Substitutions in a minibinder against a Streptomyces acyl carrier protein

The target, an acyl carrier protein from Streptomyces: MSSSSAQVSALLVNRFGVEADEIQAGTRMSDLDLDSLALVEFTLVAEQEFGVKLSDEEVSPENTVEEIAGLIDAKIAGDKALR

The starting minibinder: SRLERIARQIEEKKRMIYETVAEIRRLRRILASGEAGGEERREIEQEIEELKRRAFRLFGEVRELRAQQ

Computed backbone of the complex, before any changes:
Amino acid sequence: MSSSSAQVSALLVNRFGVEADEIQAGTRMSDLDLDSLALVEFTLVAEQEFGVKLSDEEVSPENTVEEIAGLIDAKIAGDKALR
Amino acid sequence: SRLERIARQIEEKKRMIYETVAEIRRLRRILASGEAGGEERREIEQEIEELKRRAFRLFGEVRELRAQQ
Repeated sequence: MSSSSAQVSALLVNRFGVEADEIQAGTRMSDLDLDSLALVEFTLVAEQEFGVKLSDEEVSPENTVEEIAGLIDAKIAGDKALR
Repeated sequence: SRLERIARQIEEKKRMIYETVAEIRRLRRILASGEAGGEERREIEQEIEELKRRAFRLFGEVRELRAQQ
């Protein structure tokens, strides 16, 4: 279970007009009626909010919200693992 | 017509957004390669931040234009 999942959901609801009840287990980005431009914007906003680097190649319509939150968690952990 | 002009403006701004994001990606690849250091690295990081601000402005402009349709 991703520690960033609630924050990603809140971002979609608050900044992208997604209804909270649209986000369920297995919800894909394509299920949220976000066009390709909205996905680009989401990627940039998420980078700012989470302090990570994301690319358009890592975020696709087929990805679930939970998968994207997991990707973000992995990038946060990778940055902290630098010793 | 007015609607056709608005549609052309939206498409032009979308193109500018995609170009801006592509430049961000290219600059990030340079930083990841480790070849840039010192002052060059700081200049690239500053350019990336300026490009991000430009992209966010363009997103807002697209939203405003879409509201006029």

The site is a mostly helical patch where the target's hydrophobic Leu37, Val40, Leu44 and Val45 lie among the acidic Asp35, Glu41 and Glu47. The binder covers it with two helices, laying nonpolar side chains on the hydrophobic residues and pairing arginines with the acids. All structures and binding changes here are computational predictions, not laboratory measurements. Each round alters the best design so far, called the template, and is compared with it.

Round 1. R28Y/L31I, in the first helix, is computed to be favorable and becomes the template. The binder's Arg28 forms a salt bridge with target Glu47, whereas Tyr28 hydrogen-bonds to that acid and also rests against target Lys53. A neutral ring may suit a lysine neighbor better than another positive charge does. Position 31 makes no lasting contact as either residue, although the pairing leaves its share uncertain.

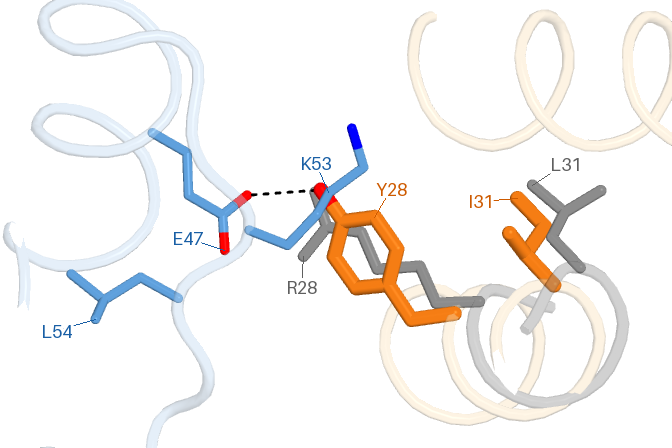
R28Y/L31I near target Glu47, Lys53 and Leu54, with old side chains in gray, new ones in orange and target residues in blue. In every panel, a dashed line is a polar contact in that particular model; the text follows the consensus of the predictions, so the two can differ.

Round 2. K52R, in the second helix, is also computed to be favorable and is carried forward. Arginine keeps the lysine's salt bridge with target Glu47 and trades packing against target Leu44 for a hydrogen bond to its backbone, plausibly because a guanidinium group offers more donors. Elsewhere, binder Lys14 and Val62 settle against target Leu37, and binder Tyr18 against target Val40.

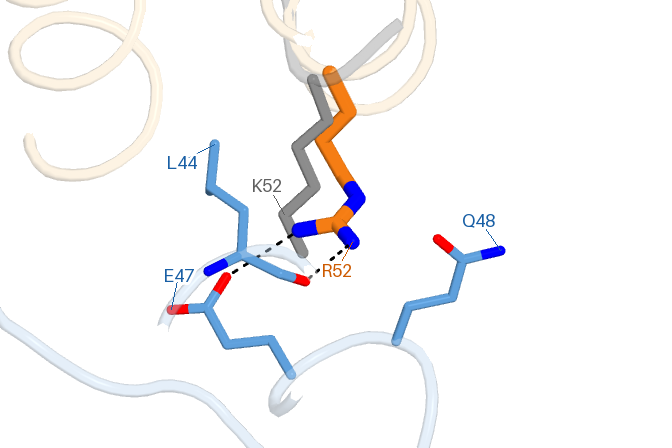
K52R with target Leu44, Glu47 and Gln48.

Round 3. For Y18R/V21I, the computed effect is strongly unfavorable. In the template, binder Tyr18 covers target Leu37 and Val40, and binder Val21 also touches Val40. The variant has no reliable docked structure. A charge beside this nonpolar surface, extra bulk at position 21, or both could be responsible.

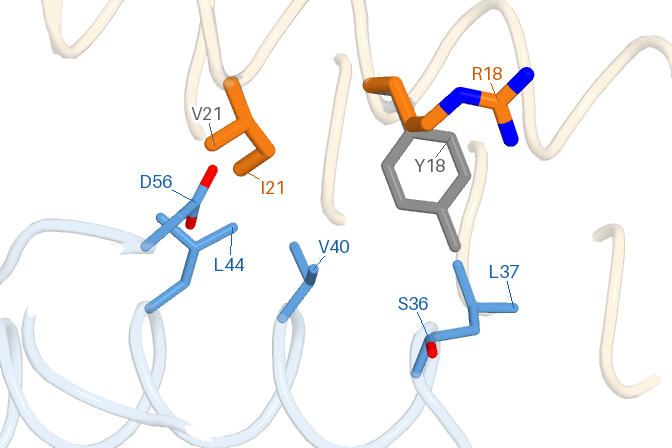
Y18R/V21I laid onto the template's pose, near target Leu37, Val40 and Leu44.

Round 4. V21N/Y28I is computed to be very unfavorable. It puts a polar amide where the binder's valine meets target Val40, and removes the tyrosine that engages target Glu47 and Lys53. The binder can no longer be placed with confidence, and the two effects cannot be separated.

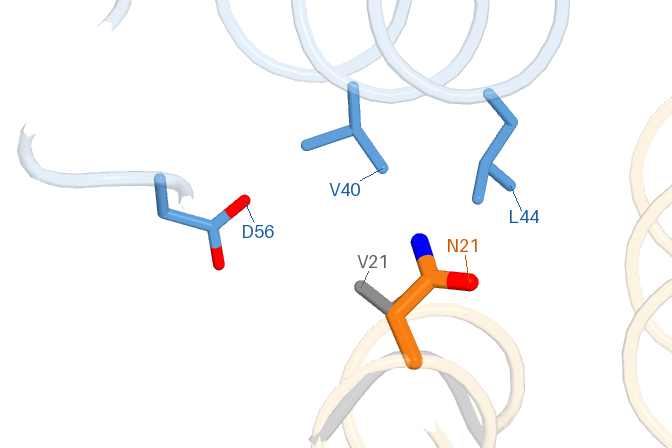
V21N superimposed on the template's pose, with target Val40, Leu44 and Asp56.

Round 5. On its own, F59Q is computed to be highly unfavorable, leaving the binding mode uncertain. The binder's Phe59 sits at the center of the site, against target Leu37, Val40, Glu41 and Leu44. A flexible, polar glutamine probably cannot replace that broad hydrophobic face.

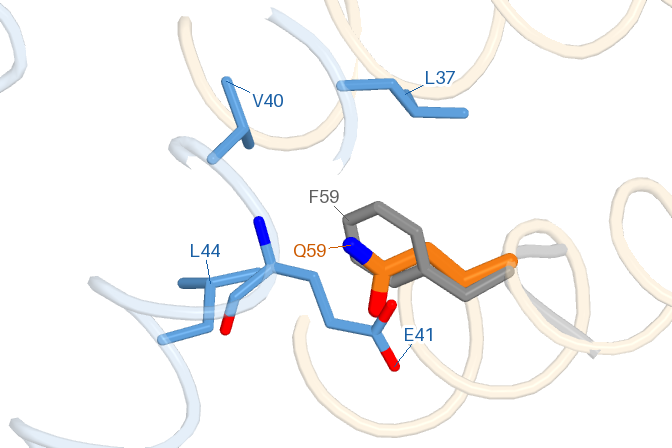
F59Q laid onto the template's pose, among target Leu37, Val40, Glu41 and Leu44.

Round 6. I17V/A55L is computed to be unfavorable by a wide margin. The binder's shorter Val17 still reaches target Leu37, and its Leu55 presses against target Leu44, which the alanine only grazes. However, binder Val21 loses touch with target Val40. The leucine may crowd the interface, but the contacts do not fully explain so large a drop.

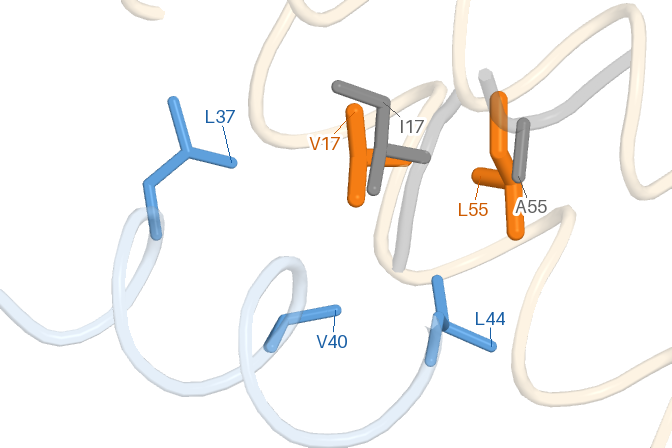
I17V/A55L with target Leu37, Val40 and Leu44.

Round 7. The single substitution V21T is computed to be strongly unfavorable, and no dependable complex emerges. Threonine has nearly the shape of valine, with a hydroxyl in place of one methyl group. The likely cost is therefore burying a polar group against target Val40.

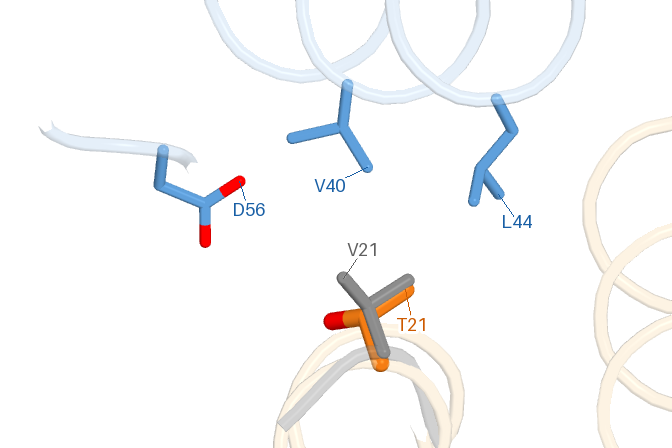
V21T superimposed on the template's pose, near target Val40, Leu44 and Asp56.

Round 8. With Y28K/F56K, the change is computed to be very unfavorable. The binder gives up the ring beside target Glu47 and Lys53, along with the ring covering target Leu44 and Val45, and its placement becomes uncertain. One new lysine could face a like charge and the other a nonpolar surface, so either may be at fault.

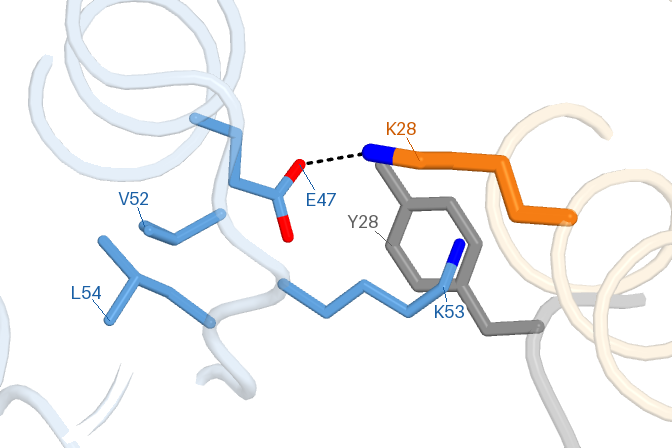
Y28K with target Glu47, Val52, Lys53 and Leu54.

Round 9. Y28F/R52Y is computed to be favorable and becomes the new template. The binder's Phe28 stays against target Lys53 but cannot hydrogen-bond to target Glu47. Binder Tyr52 does bond to that acid, and lays its ring on target Leu44 and Gln48, replacing the arginine's salt bridge and backbone hydrogen bond. Binder Phe56 also gains contact with Gln48, while binder Val21 leaves target Val40 but touches Leu44. Fuller coverage of the target helix may outweigh the lost charge pair.

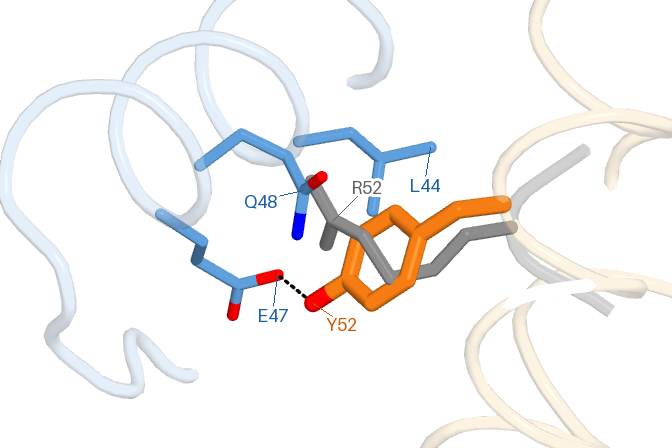
R52Y with target Leu44, Glu47 and Gln48.

Round 10. The computed result of V21L/R25K is sharply unfavorable. The binder's Leu21 touches target Val40 as well as Leu44, so added contact is no guarantee of improvement. Binder Arg25 bridges target Glu47 and Asp56 and hydrogen-bonds to the backbone of target Leu54, while Lys25 pairs only with target Glu57. Losing that network is a plausible cause, though the bulkier leucine may contribute.

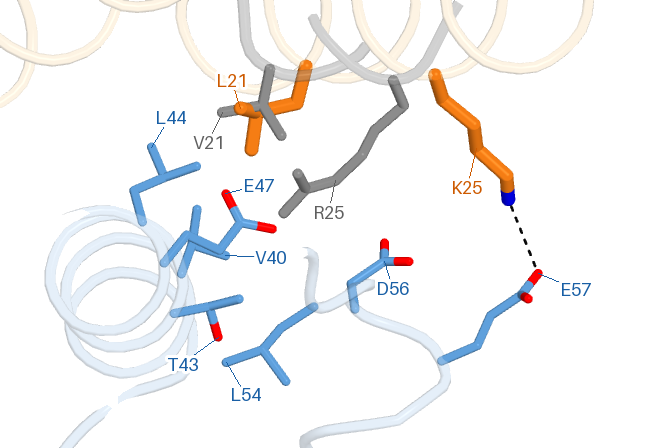
V21L/R25K near target Val40, Leu44, Glu47, Leu54, Asp56 and Glu57.

Round 11. F28Y is computed to be essentially neutral, so the template keeps Phe28. Either ring lies against target Lys53, and the restored hydroxyl does not regain its bond to target Glu47. This suggests that the gain in round 9 comes mainly from binder Tyr52.

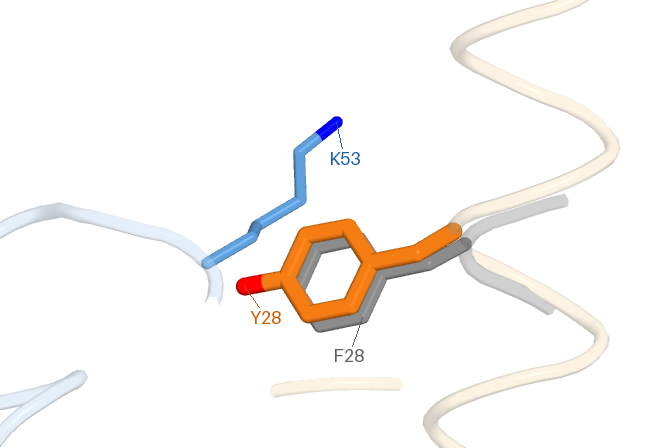
F28Y beside target Lys53.

Round 12. R25N/F59Y is computed to be highly unfavorable, with no trustworthy arrangement of the two chains. Asparagine is short and uncharged, and unlikely to span target Glu47, Asp56 and Leu54 as binder Arg25 does. Tyrosine adds a hydroxyl to the central ring near target Leu37, Val40 and Leu44. Either change could account for the result.

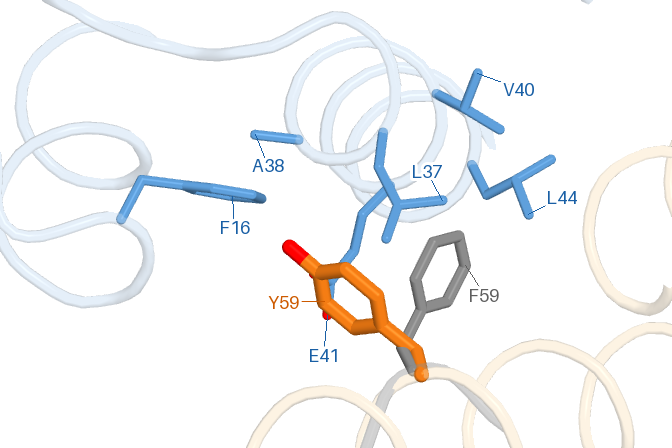
F59Y laid onto the template's pose, with target Leu37, Val40, Glu41 and Leu44.

Round 13. F59H alone is computed to be strongly unfavorable and leaves the docking unresolved. Histidine retains a flat ring, but one that is smaller and more polar. Together with round 5, this implies that the surface formed by target Leu37, Val40 and Leu44 needs a large hydrophobic partner.

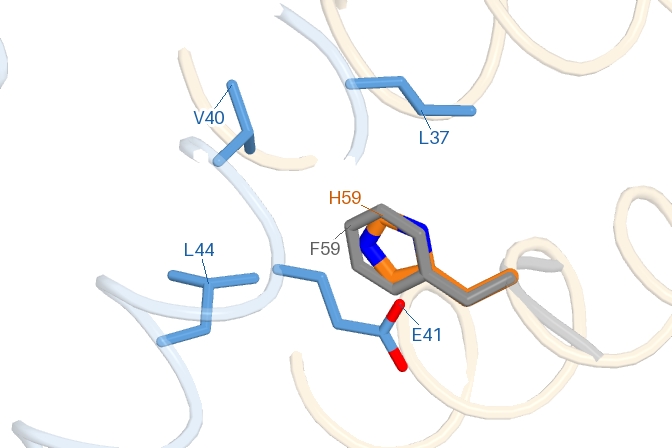
F59H superimposed on the template's pose, among target Leu37, Val40, Glu41 and Leu44.

Round 14. F56W/R63K looks conservative, yet is computed to be very unfavorable. The binder's Trp56 meets the same target residues as the phenylalanine (Leu44, Val45 and Gln48), and its Lys63 preserves the salt bridge with target Glu41. The contacts offer no explanation, although the larger ring or shorter cation might fit less well.

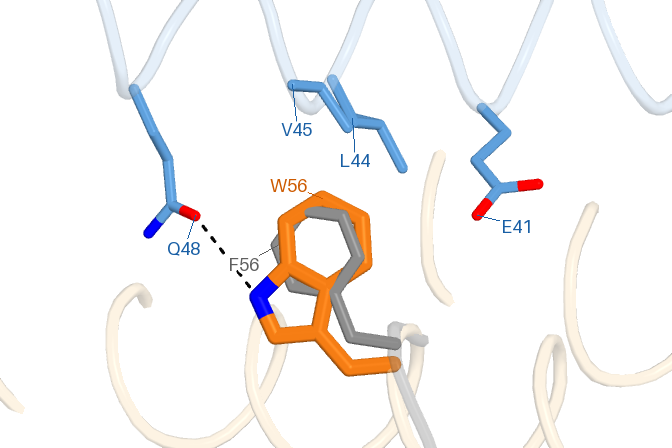
F56W with target Glu41, Leu44, Val45 and Gln48.

Round 15. F28E/F56M makes little computed difference and is not adopted. The binder's Glu28 forms a salt bridge with target Lys53 but sits near the like charge of target Glu47, effects that may offset each other. Binder Met56 still covers target Leu44 and Val45 without reaching Gln48, and binder Val21 slips off Leu44. Neither position appears to require a ring, at least in this combination.

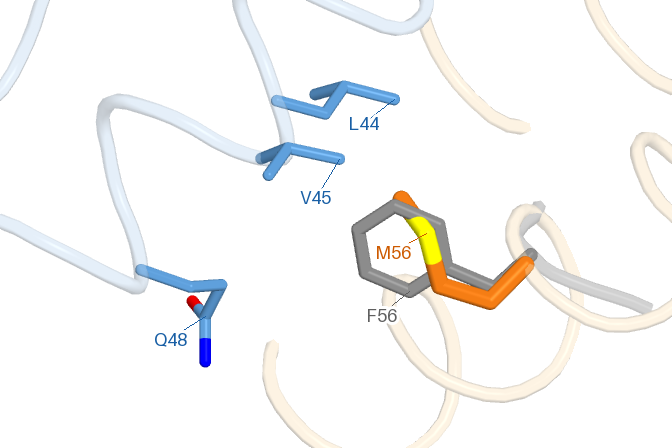
F56M with target Leu44, Val45 and Gln48.

Round 16. K14I/V21E is computed to be severely unfavorable, and no convincing complex forms. In the template, binder Lys14 leans on target Leu37 and binder Val21 on target Leu44. Burying a carboxylate at position 21 is the likelier problem, given the threonine result in round 7, but the isoleucine is not tested alone.

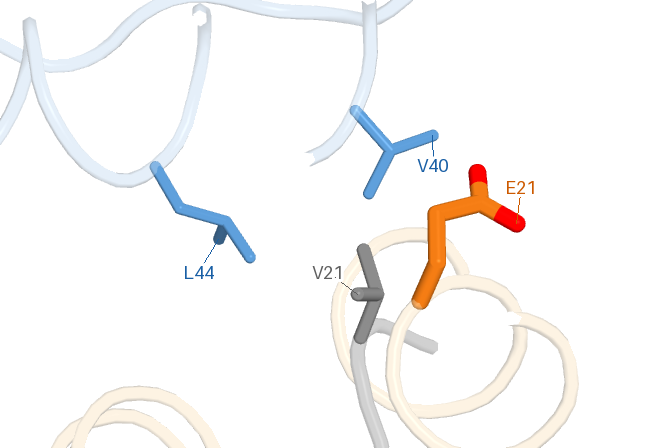
V21E near target Val40 and Leu44.

The best design is the template from round 9, which differs from the start by R28F/L31I/K52Y. Its computed binding is far more favorable than the starting design's, and its interface is predicted with confidence.

Its sequence: SRLERIARQIEEKKRMIYETVAEIRRLFRIIASGEAGGEERREIEQEIEELYRRAFRLFGEVRELRAQQ

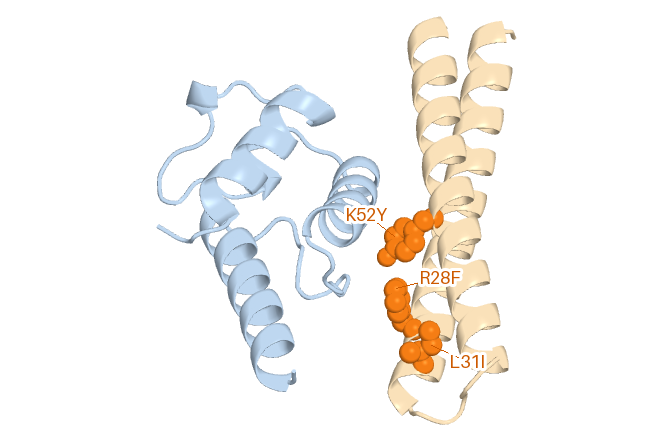
The final complex, with the target in pale blue, the binder in pale orange and the side chains that differ from the start as orange spheres.

The predictions favor a binder that covers the target's Leu37, Val40, Leu44 and Val45 with close-fitting nonpolar side chains. On the binder, that means phenylalanine at 59, valine at 21 and a hydrophobic residue such as phenylalanine at 56, with Lys14, Ile17 and Val62 gathered around target Leu37. Tyrosine is preferred at binder position 52, where it both packs on the target helix and hydrogen-bonds to target Glu47.

Around this core, the modelled interface uses arginines: binder Arg25 for target Glu47 and Asp56, Arg63 for target Glu41, and Arg66 for target Asp35. Binder position 28, beside target Lys53, is more permissive and takes phenylalanine or tyrosine about equally well. The clearest thing to avoid is a polar side chain at binder position 21 or 59. Extra bulk at 21, 55 or 56 and replacement of Arg25 or Arg63 also look risky, though that evidence comes only from paired substitutions.